# Replacements in a minibinder against a Pediococcus CoiA-like protein

The target is the competence protein CoiA-like protein from Pediococcus.

Target sequence: MKVALTETGKLVKAATAIAKGRYYCPQCHRPLRLCAGRYRNKYFAHVAENKPKLGSEESRRHKIGKTRLRDYFMKLGLEVQTEYYFPGIKRRGDVVVRAHGEIYVIEYQCSPITVSEIRQRTYDYQQVSKHVYWIAGPQHCKEKGLLATMQKFGRYATRYGWWFLAWDALADNTPWLFYQVYRQLFGKITYLKQPLLVNDSKISIQTKPNSLTNSTNLIREVRQLERHVLGTKIDQRYLKVQQLCYEKGHSLLGCPWVVHVPQNCTDFWHLSPPILNRICILLMLEEPNGVNGWISEEVDQEFWNYLVNHHWIVKREQRWQFRGRAVTWFPDASTKINALKGNLNELRK

Starting binder sequence: MRRRRRRRRRENNGYFLFYHMYVAMVEENLNEEVEKAIDEYEDMLADYDYTEEELIEIQREIIKILIEGGRSGDNEELARKIRELIEKYKS

The predicted pose of the binder on its target:
Amino acid sequence: MKVALTETGKLVKAATAIAKGRYYCPQCHRPLRLCAGRYRNKYFAHVAENKPKLGSEESRRHKIGKTRLRDYFMKLGLEVQTEYYFPGIKRRGDVVVRAHGEIYVIEYQCSPITVSEIRQRTYDYQQVSKHVYWIAGPQHCKEKGLLATMQKFGRYATRYGWWFLAWDALADNTPWLFYQVYRQLFGKITYLKQPLLVNDSKISIQTKPNSLTNSTNLIREVRQLERHVLGTKIDQRYLKVQQLCYEKGHSLLGCPWVVHVPQNCTDFWHLSPPILNRICILLMLEEPNGVNGWISEEVDQEFWNYLVNHHWIVKREQRWQFRGRAVTWFPDASTKINALKGNLNELRK
Amino acid sequence: MRRRRRRRRRENNGYFLFYHMYVAMVEENLNEEVEKAIDEYEDMLADYDYTEEELIEIQREIIKILIEGGRSGDNEELARKIRELIEKYKS
Repeated sequence: MKVALTETGKLVKAATAIAKGRYYCPQCHRPLRLCAGRYRNKYFAHVAENKPKLGSEESRRHKIGKTRLRDYFMKLGLEVQTEYYFPGIKRRGDVVVRAHGEIYVIEYQCSPITVSEIRQRTYDYQQVSKHVYWIAGPQHCKEKGLLATMQKFGRYATRYGWWFLAWDALADNTPWLFYQVYRQLFGKITYLKQPLLVNDSKISIQTKPNSLTNSTNLIREVRQLERHVLGTKIDQRYLKVQQLCYEKGHSLLGCPWVVHVPQNCTDFWHLSPPILNRICILLMLEEPNGVNGWISEEVDQEFWNYLVNHHWIVKREQRWQFRGRAVTWFPDASTKINALKGNLNELRK
Repeated sequence: MRRRRRRRRRENNGYFLFYHMYVAMVEENLNEEVEKAIDEYEDMLADYDYTEEELIEIQREIIKILIEGGRSGDNEELARKIRELIEKYKS
């Protein structure tokens, strides 16, 4: 190979290239190294990348996925290219589609990636396209990793709620839509999912009730908090909040019933489970002067809106505080459960 | 022209991939009439049996309507064009 691209997208000949330059293949944009052959013949050769071995399942999945995406867009009569290099931003898009005067960048992410890397790549693509899509590979769909998946790939739309696309191109002909994604009170991620086969299903937004459920479910949640606090497995997040409760003269296991409402949460950015974050919000609201007014932008929106709409808190002079009586704390879980009937009407108002 | 017979649900290929990717990326504040027209379009796809070639052509048309209509911002025109597409393919 006698010609390469520089970092700036200029073509250079191997004969005139400098030894310590960075070079890229004009066709595939993979790194090249400058080599000296016999009789001082210079040429470019591909550098072995730190990537999966030839025939690895992840590398094969990624290649098949890009090929199938290309074939889909070609069937739609659209101009499409795989591994298209954008010189101005120094990025290679997995699948780049041109449709009706617009450019669409589609990334099929099978390997691990950080939130920071996704944000930087998305920002860079946004310099050349208004339309950047990410499709998560199956390694990102493991139940224990779904919080990180939402931080990386999660987006909001009125039609779907919080959503992301996921695809195992070795198993499925088309991506799956994961939608109405919520955190539950103790942090489990719930969702609906559907293949993008439109003919047999309609995707609709289901309105999940954020209101109080029945007494059995509320008691179960109190028992679940007990298991996290009194269990043999140490969780520093629960211990930290328990200490904060004790410093204010409260029992974590006796936390107010309001933290159990609403049932769903769309805060994917805090590592602690929603119940703990809600308890901390209540502790902050107990300060004599309340909390700074912009706190409402940083917290669990479903819980905050519940507190506002049900008249638990009011904003005065840039600060939020309890409206009249503060919430009730109980000495323990048993006392809290025994008081449930007396609290139901106030929670449902 | 012969009216299409309604059919039981059948599985089809993923020719609607781009439609859903686009709709998922469209700004959340779709107009109520556009949302209703989109629901009617999706009902048509669920209620009628189309050939593979018809599904490809339907996808080409709806994507064009959505992209051009989103650019123009004329929601009544967009909803009208969606409904015209529905009537074209229900017959």

Nothing here has been measured: the structures and all effects on binding are computed predictions.

1. The first trial is F18R/L45S/Q59S. In the starting binder, F18 on helix 1 nestles among target F73, L76, L78, A99 and Y104, L45 on helix 2 rests on target V198, and Q59 on helix 3 lies against target L76. Predicted affinity drops sharply, and the starting design remains the current lead. The variant has no reliable pose. I suspect the charge placed in a hydrophobic pocket, although either serine could contribute.

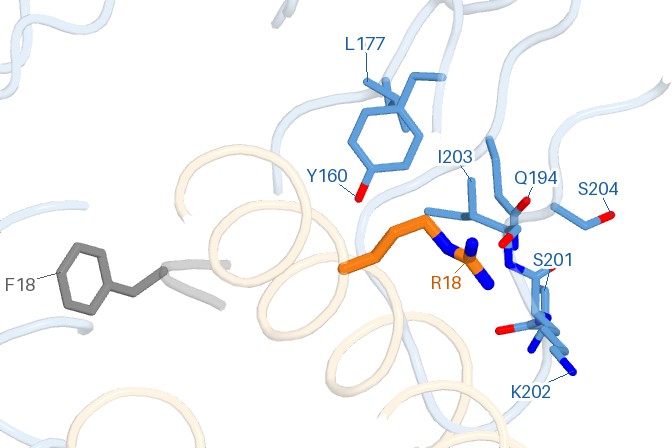
F18R laid onto the earlier pose, with target Y160, L177, Q194 and S201 to S204; the old side chain is gray, the new one orange and the target's residues blue. Each close-up shows one of several predicted models, with close polar atoms joined by dashes; only those that persist from model to model count as bonds in the text.

2. Y15P changes a binder loop residue just ahead of helix 1, where the tyrosine only grazes target K75. The modelled interaction benefits, and this becomes the current lead. The backbone at P15 hydrogen-bonds to target Y72, while binder F16, H20 and L45 pick up target S201. Proline probably restricts the loop to a useful shape, at little cost in side-chain contact.

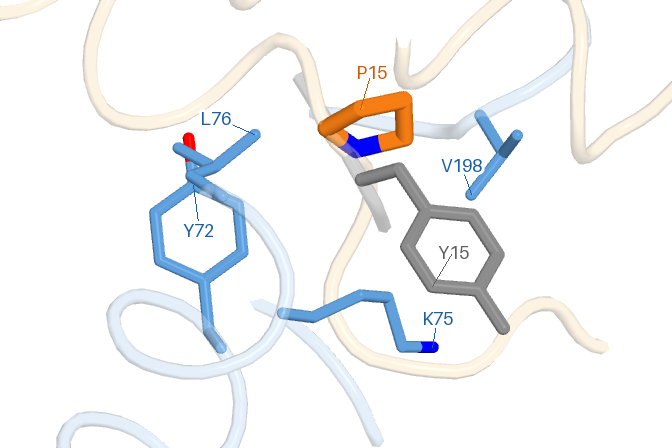
Y15P beside target Y72, K75, L76 and V198.

3. N13D/F18M alters binder N13, which brushes target N173, T174 and V198 from the loop, and binder F18, in its pocket around target Y72, F73 and Y104. My read of the prediction is probably no real difference, so neither is kept. M18 holds only target F73 and Y104, but binder F16 gains a backbone hydrogen bond to target L196. A flexible hydrophobic side chain seems tolerable here, though D13 could mask a cost.

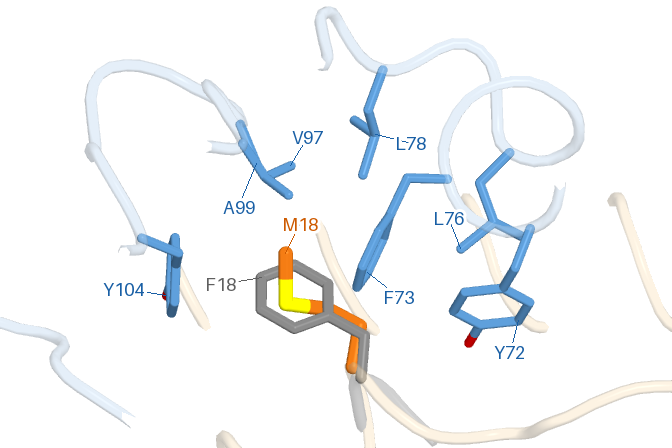
F18M among target Y72, F73, L76, L78, A99 and Y104.

4. M25E/E28L lies further along helix 1, where binder M25 leans on target V132, Y133 and R155, and binder E28 skims target Y156 and T158. The variant is predicted to hold on more tightly than the current lead, and both replacements carry forward. E25 hydrogen-bonds to target H131 and Y133, whereas L28 finds no lasting partner. A carboxylate plausibly suits those polar ring groups better than methionine does, but neither replacement is tested alone.

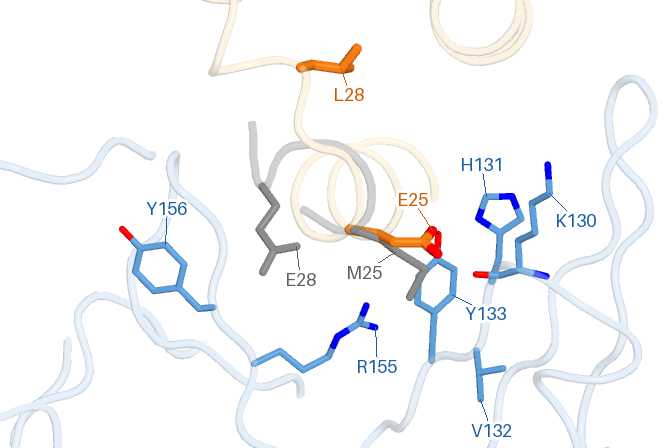
M25E/E28L with target H131, V132, Y133, R155 and Y156.

5. G14E adds a side chain to the binder loop, where glycine makes only glancing contact with target L196 and L197. Computed binding is much tighter, giving a new current lead. E14 forms a salt bridge with target K75 and pairs its backbone with that of target V198. The likely gain is a less floppy loop, fastened to both a target helix and a target loop.

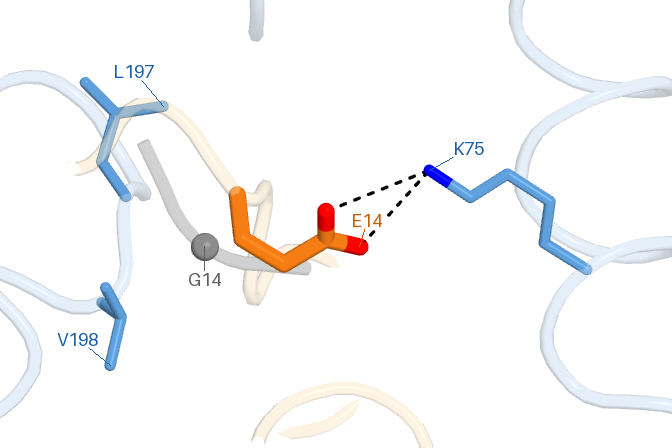
G14E with target K75, L197 and V198.

6. H20Y replaces a histidine on binder helix 1 that hydrogen-bonds to target Y160 and sits against target L196, S201 and I203. Predicted association is disfavored relative to the current lead, which stands. Y20 retains the contacts with L196 and I203 but loses Y160 and S201. The larger ring apparently preserves the hydrophobic packing without reproducing histidine's polar geometry.

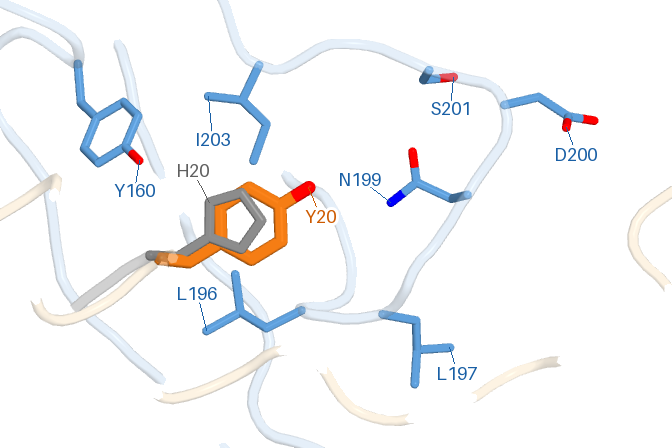
H20Y with target Y160, L196, S201 and I203.

7. In E42Q/R60G, binder E42 on helix 2 starts out salt-bridged to target R159, and binder R60 on helix 3 lies on target L76 and hydrogen-bonds to its backbone. Expected affinity falls steeply, and the pair is dropped. No dependable pose emerges. Glutamine cannot supply the salt bridge, and glycine removes a side chain and tends to destabilize helices, so either could be responsible.

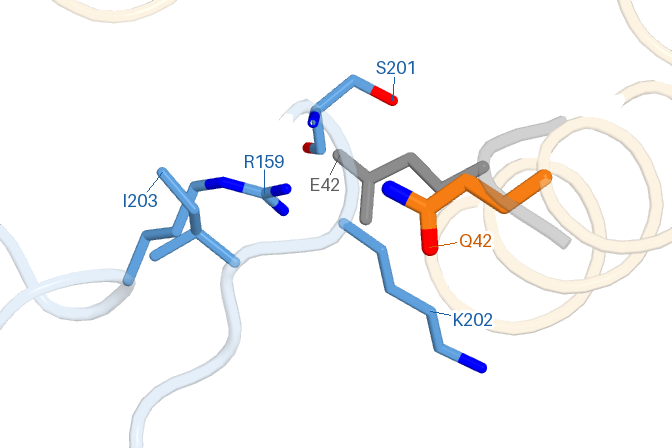
E42Q laid onto the earlier pose, with target R159, S201, K202 and I203.

8. E11I/F18Q/I56V involves binder E11 in the loop, scarcely touching target N199, binder F18 in its pocket, and binder I56 on helix 3, against target K75. The predicted interaction suffers badly, leaving the current lead unchanged. The variant cannot be placed with confidence. As in trial 1, a polar group at position 18 is my suspect, with the same caveat about accompanying replacements.

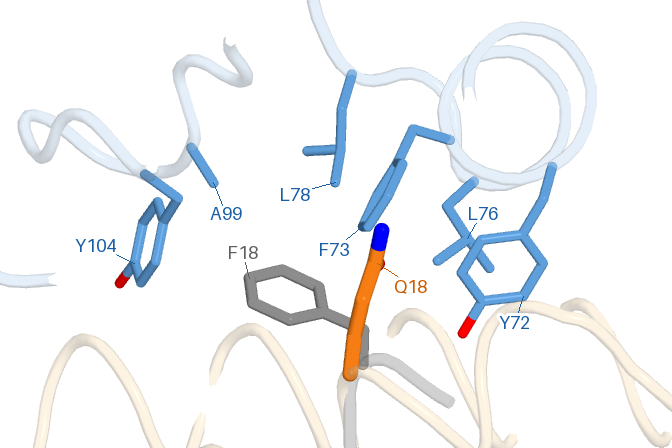
F18Q laid onto the earlier pose, with target Y72, F73, L76, L78, A99 and Y104.

9. N12L/M21L changes binder N12, a loop residue contacting target V198 and N199, and binder M21, which reaches from helix 1 to I106, Y133 and L165 on the target's strands. I read the prediction as a large loss in affinity, and neither is retained. L12 has no stable contact, and L21 keeps only target Y133. Leucine may lack methionine's reach, though the loop change confounds this.

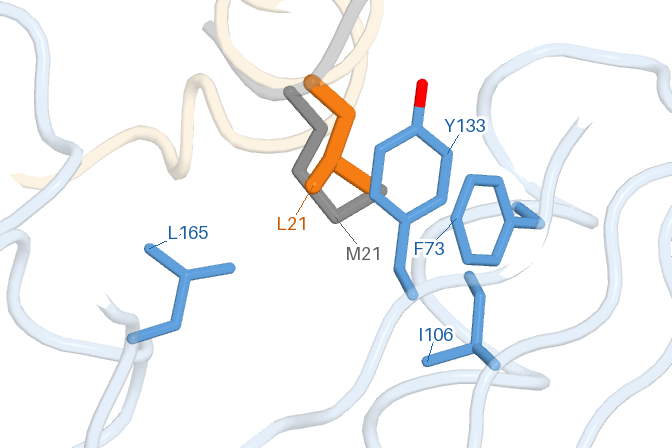
M21L with target F73, I106, Y133 and L165.

10. M21I changes that same binder methionine alone, at its contact with target I106, Y133 and L165. The modelled binder holds on far more loosely than the current lead, so methionine stays. I21 also keeps only target Y133, and binder E27 loses its hold on target A157 and T158. Hydrophobicity alone seems insufficient: both branched replacements suggest that this site needs a long, flexible chain.

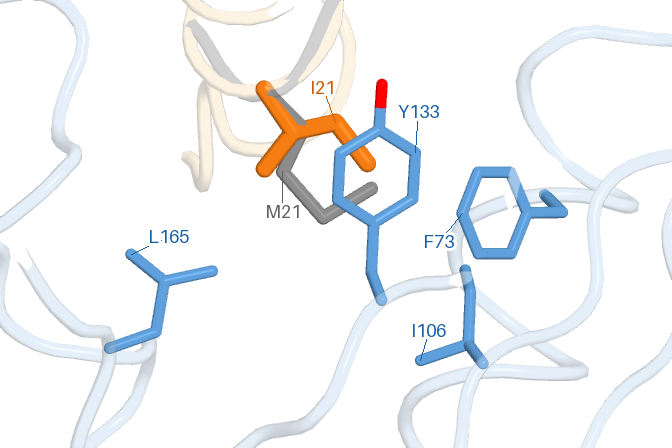
M21I with target F73, I106, Y133 and L165.

11. E27S shortens a residue on binder helix 1 that touches target A157 and hydrogen-bonds to target T158. Computed binding is on par with the current lead, and the replacement is not adopted. S27 still bonds to the backbone of target T158, and binder L28 settles against target Y156. A small polar group appears to be enough here.

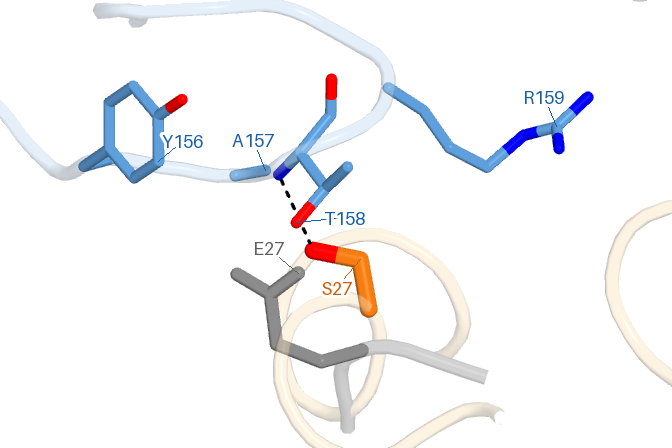
E27S with target Y156, A157, T158 and R159.

12. L17F/E42K alters binder L17 on helix 1, seated against target Y72 and P175, and binder E42, a partner of target R159. Predicted association is strongly disfavored, and the current lead stands. The pose shifts: F17 lies on target L197 and V198, binder E14 loses its links to target K75 and V198, and K42 sits near the positive target R159. Both ring bulk and charge repulsion are plausible causes.

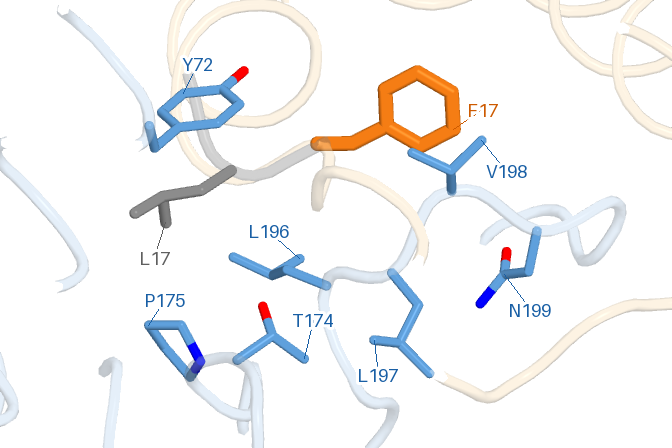
L17F with target Y72, P175, L196, L197 and V198.

13. N13L/H20S/N29H replaces binder N13, whose backbone bonds to target N173, binder H20, against target Y160, L196 and I203, and binder N29 on helix 1, touching target T158. Predicted affinity goes far down, so all are discarded. With no trustworthy pose, I can only suggest that serine is too small to fill the space at position 20; the other replacements may matter too.

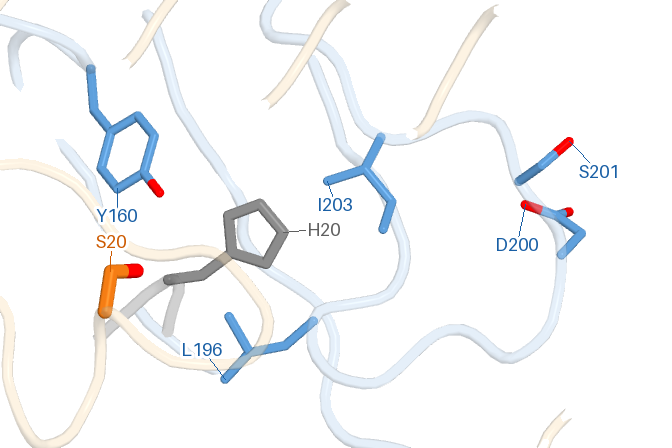
H20S with target Y160, L196, D200, S201 and I203.

14. H20Y/E27S/A46R revisits binder H20, by target Y160, and binder E27, by target T158, and adds binder A46 on helix 2, which has no persistent target contact. The modelled interaction benefits, and all three enter the current lead. Y20 lies on target L196 and I203, S27 bonds to target T158, and R46 reaches target D200 and K202. Since H20Y alone is unfavorable and E27S alone neutral, arginine may supply the gain, or the replacements may cooperate. The contacts do not settle it: target D200 offers an opposite charge, but K202 puts a like charge nearby.

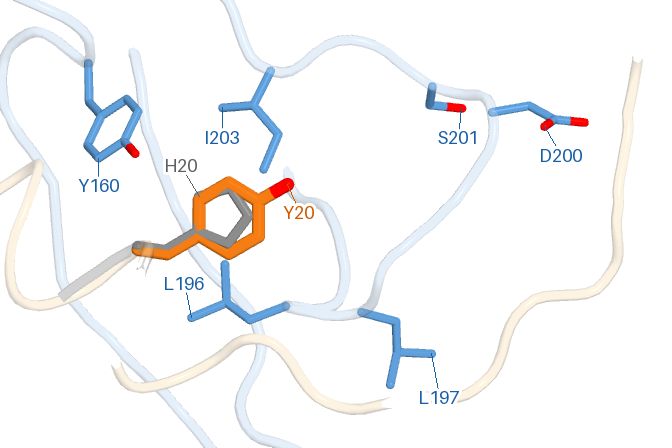
H20Y with target Y160, L196, D200, S201 and I203.

15. In E35W/Q59F/I67Q, binder E35 on helix 2 is salt-bridged to target R159, while on helix 3 binder Q59 hydrogen-bonds to target Y72 and binder I67 rests on target H100 and Y104. My read of the prediction is a large loss, and none is kept. The pose is too uncertain to interpret. Each replacement removes chemistry suited to its partner, whether charge, hydrogen bonding or hydrophobic packing, so I cannot single one out.

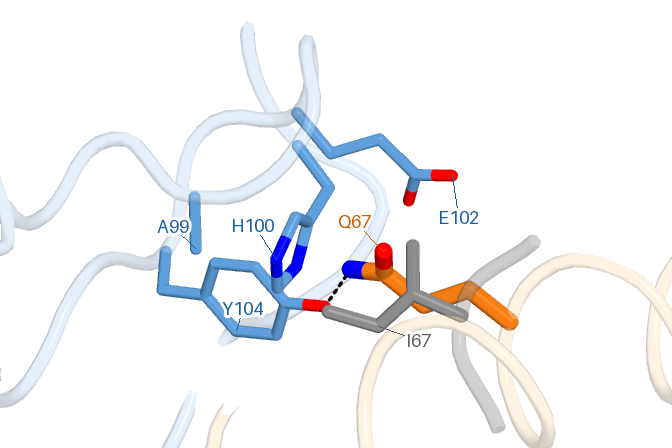
I67Q with target A99, H100, E102 and Y104.

16. R9K changes a binder loop residue with no regular target contact. The variant is expected to hold on about as tightly as the current lead, and is not adopted. K9 likewise has no steady partner, so the result is unsurprising for an exchange that preserves charge.

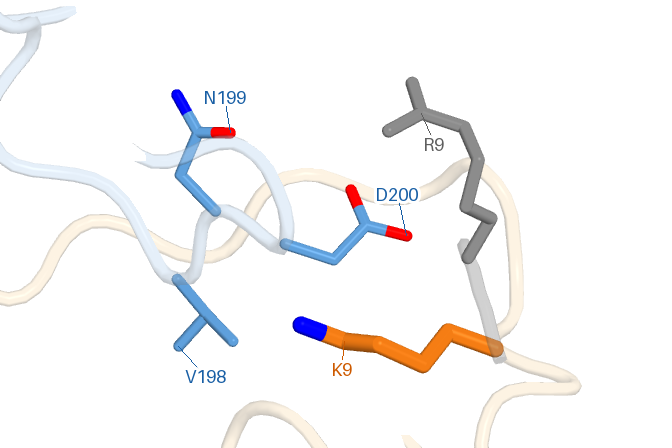
R9K with the old binder laid onto the new pose, showing target V198, N199 and D200.

The best design overall comes from trial 14 and carries G14E/Y15P/H20Y/M25E/E27S/E28L/A46R. Its predicted binding is far better than that of the start, and its interface is modelled with confidence.

Final binder sequence: MRRRRRRRRRENNEPFLFYYMYVAEVSLNLNEEVEKAIDEYEDMLRDYDYTEEELIEIQREIIKILIEGGRSGDNEELARKIRELIEKYKS

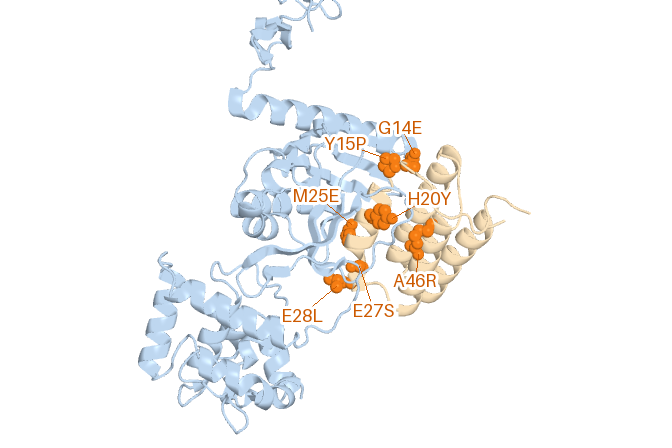
The final complex, with the target pale blue, the binder pale orange and side chains that differ from the start as orange spheres.

The predictions favor an interface built on binder helix 1: leucine at 17 against target Y72 and P175, a large hydrophobic residue at 18 in the pocket around target F73 and Y104, and methionine at 21 reaching target I106, Y133 and L165. In the preceding binder loop, glutamate at 14 and proline at 15 each improve predicted binding as single replacements. Further along, the models support glutamate at 25 facing target H131 and Y133, tested only with leucine at 28, and either glutamate or serine at 27. Position 20 favors histidine when changed alone; tyrosine is favored only alongside serine at 27 and arginine at 46.

Around this core, the favored designs keep acidic binder residues at 35, 39 and 42 facing target R159, and retain binder Q59, R60 and I67 on helix 3. The predictions argue most directly against a branched side chain at 21. On the weaker evidence of combined replacements, they also discourage polar or charged residues at 18, a bulky ring at 17, a very small residue at 20, and removing or reversing the negative charge beside target R159.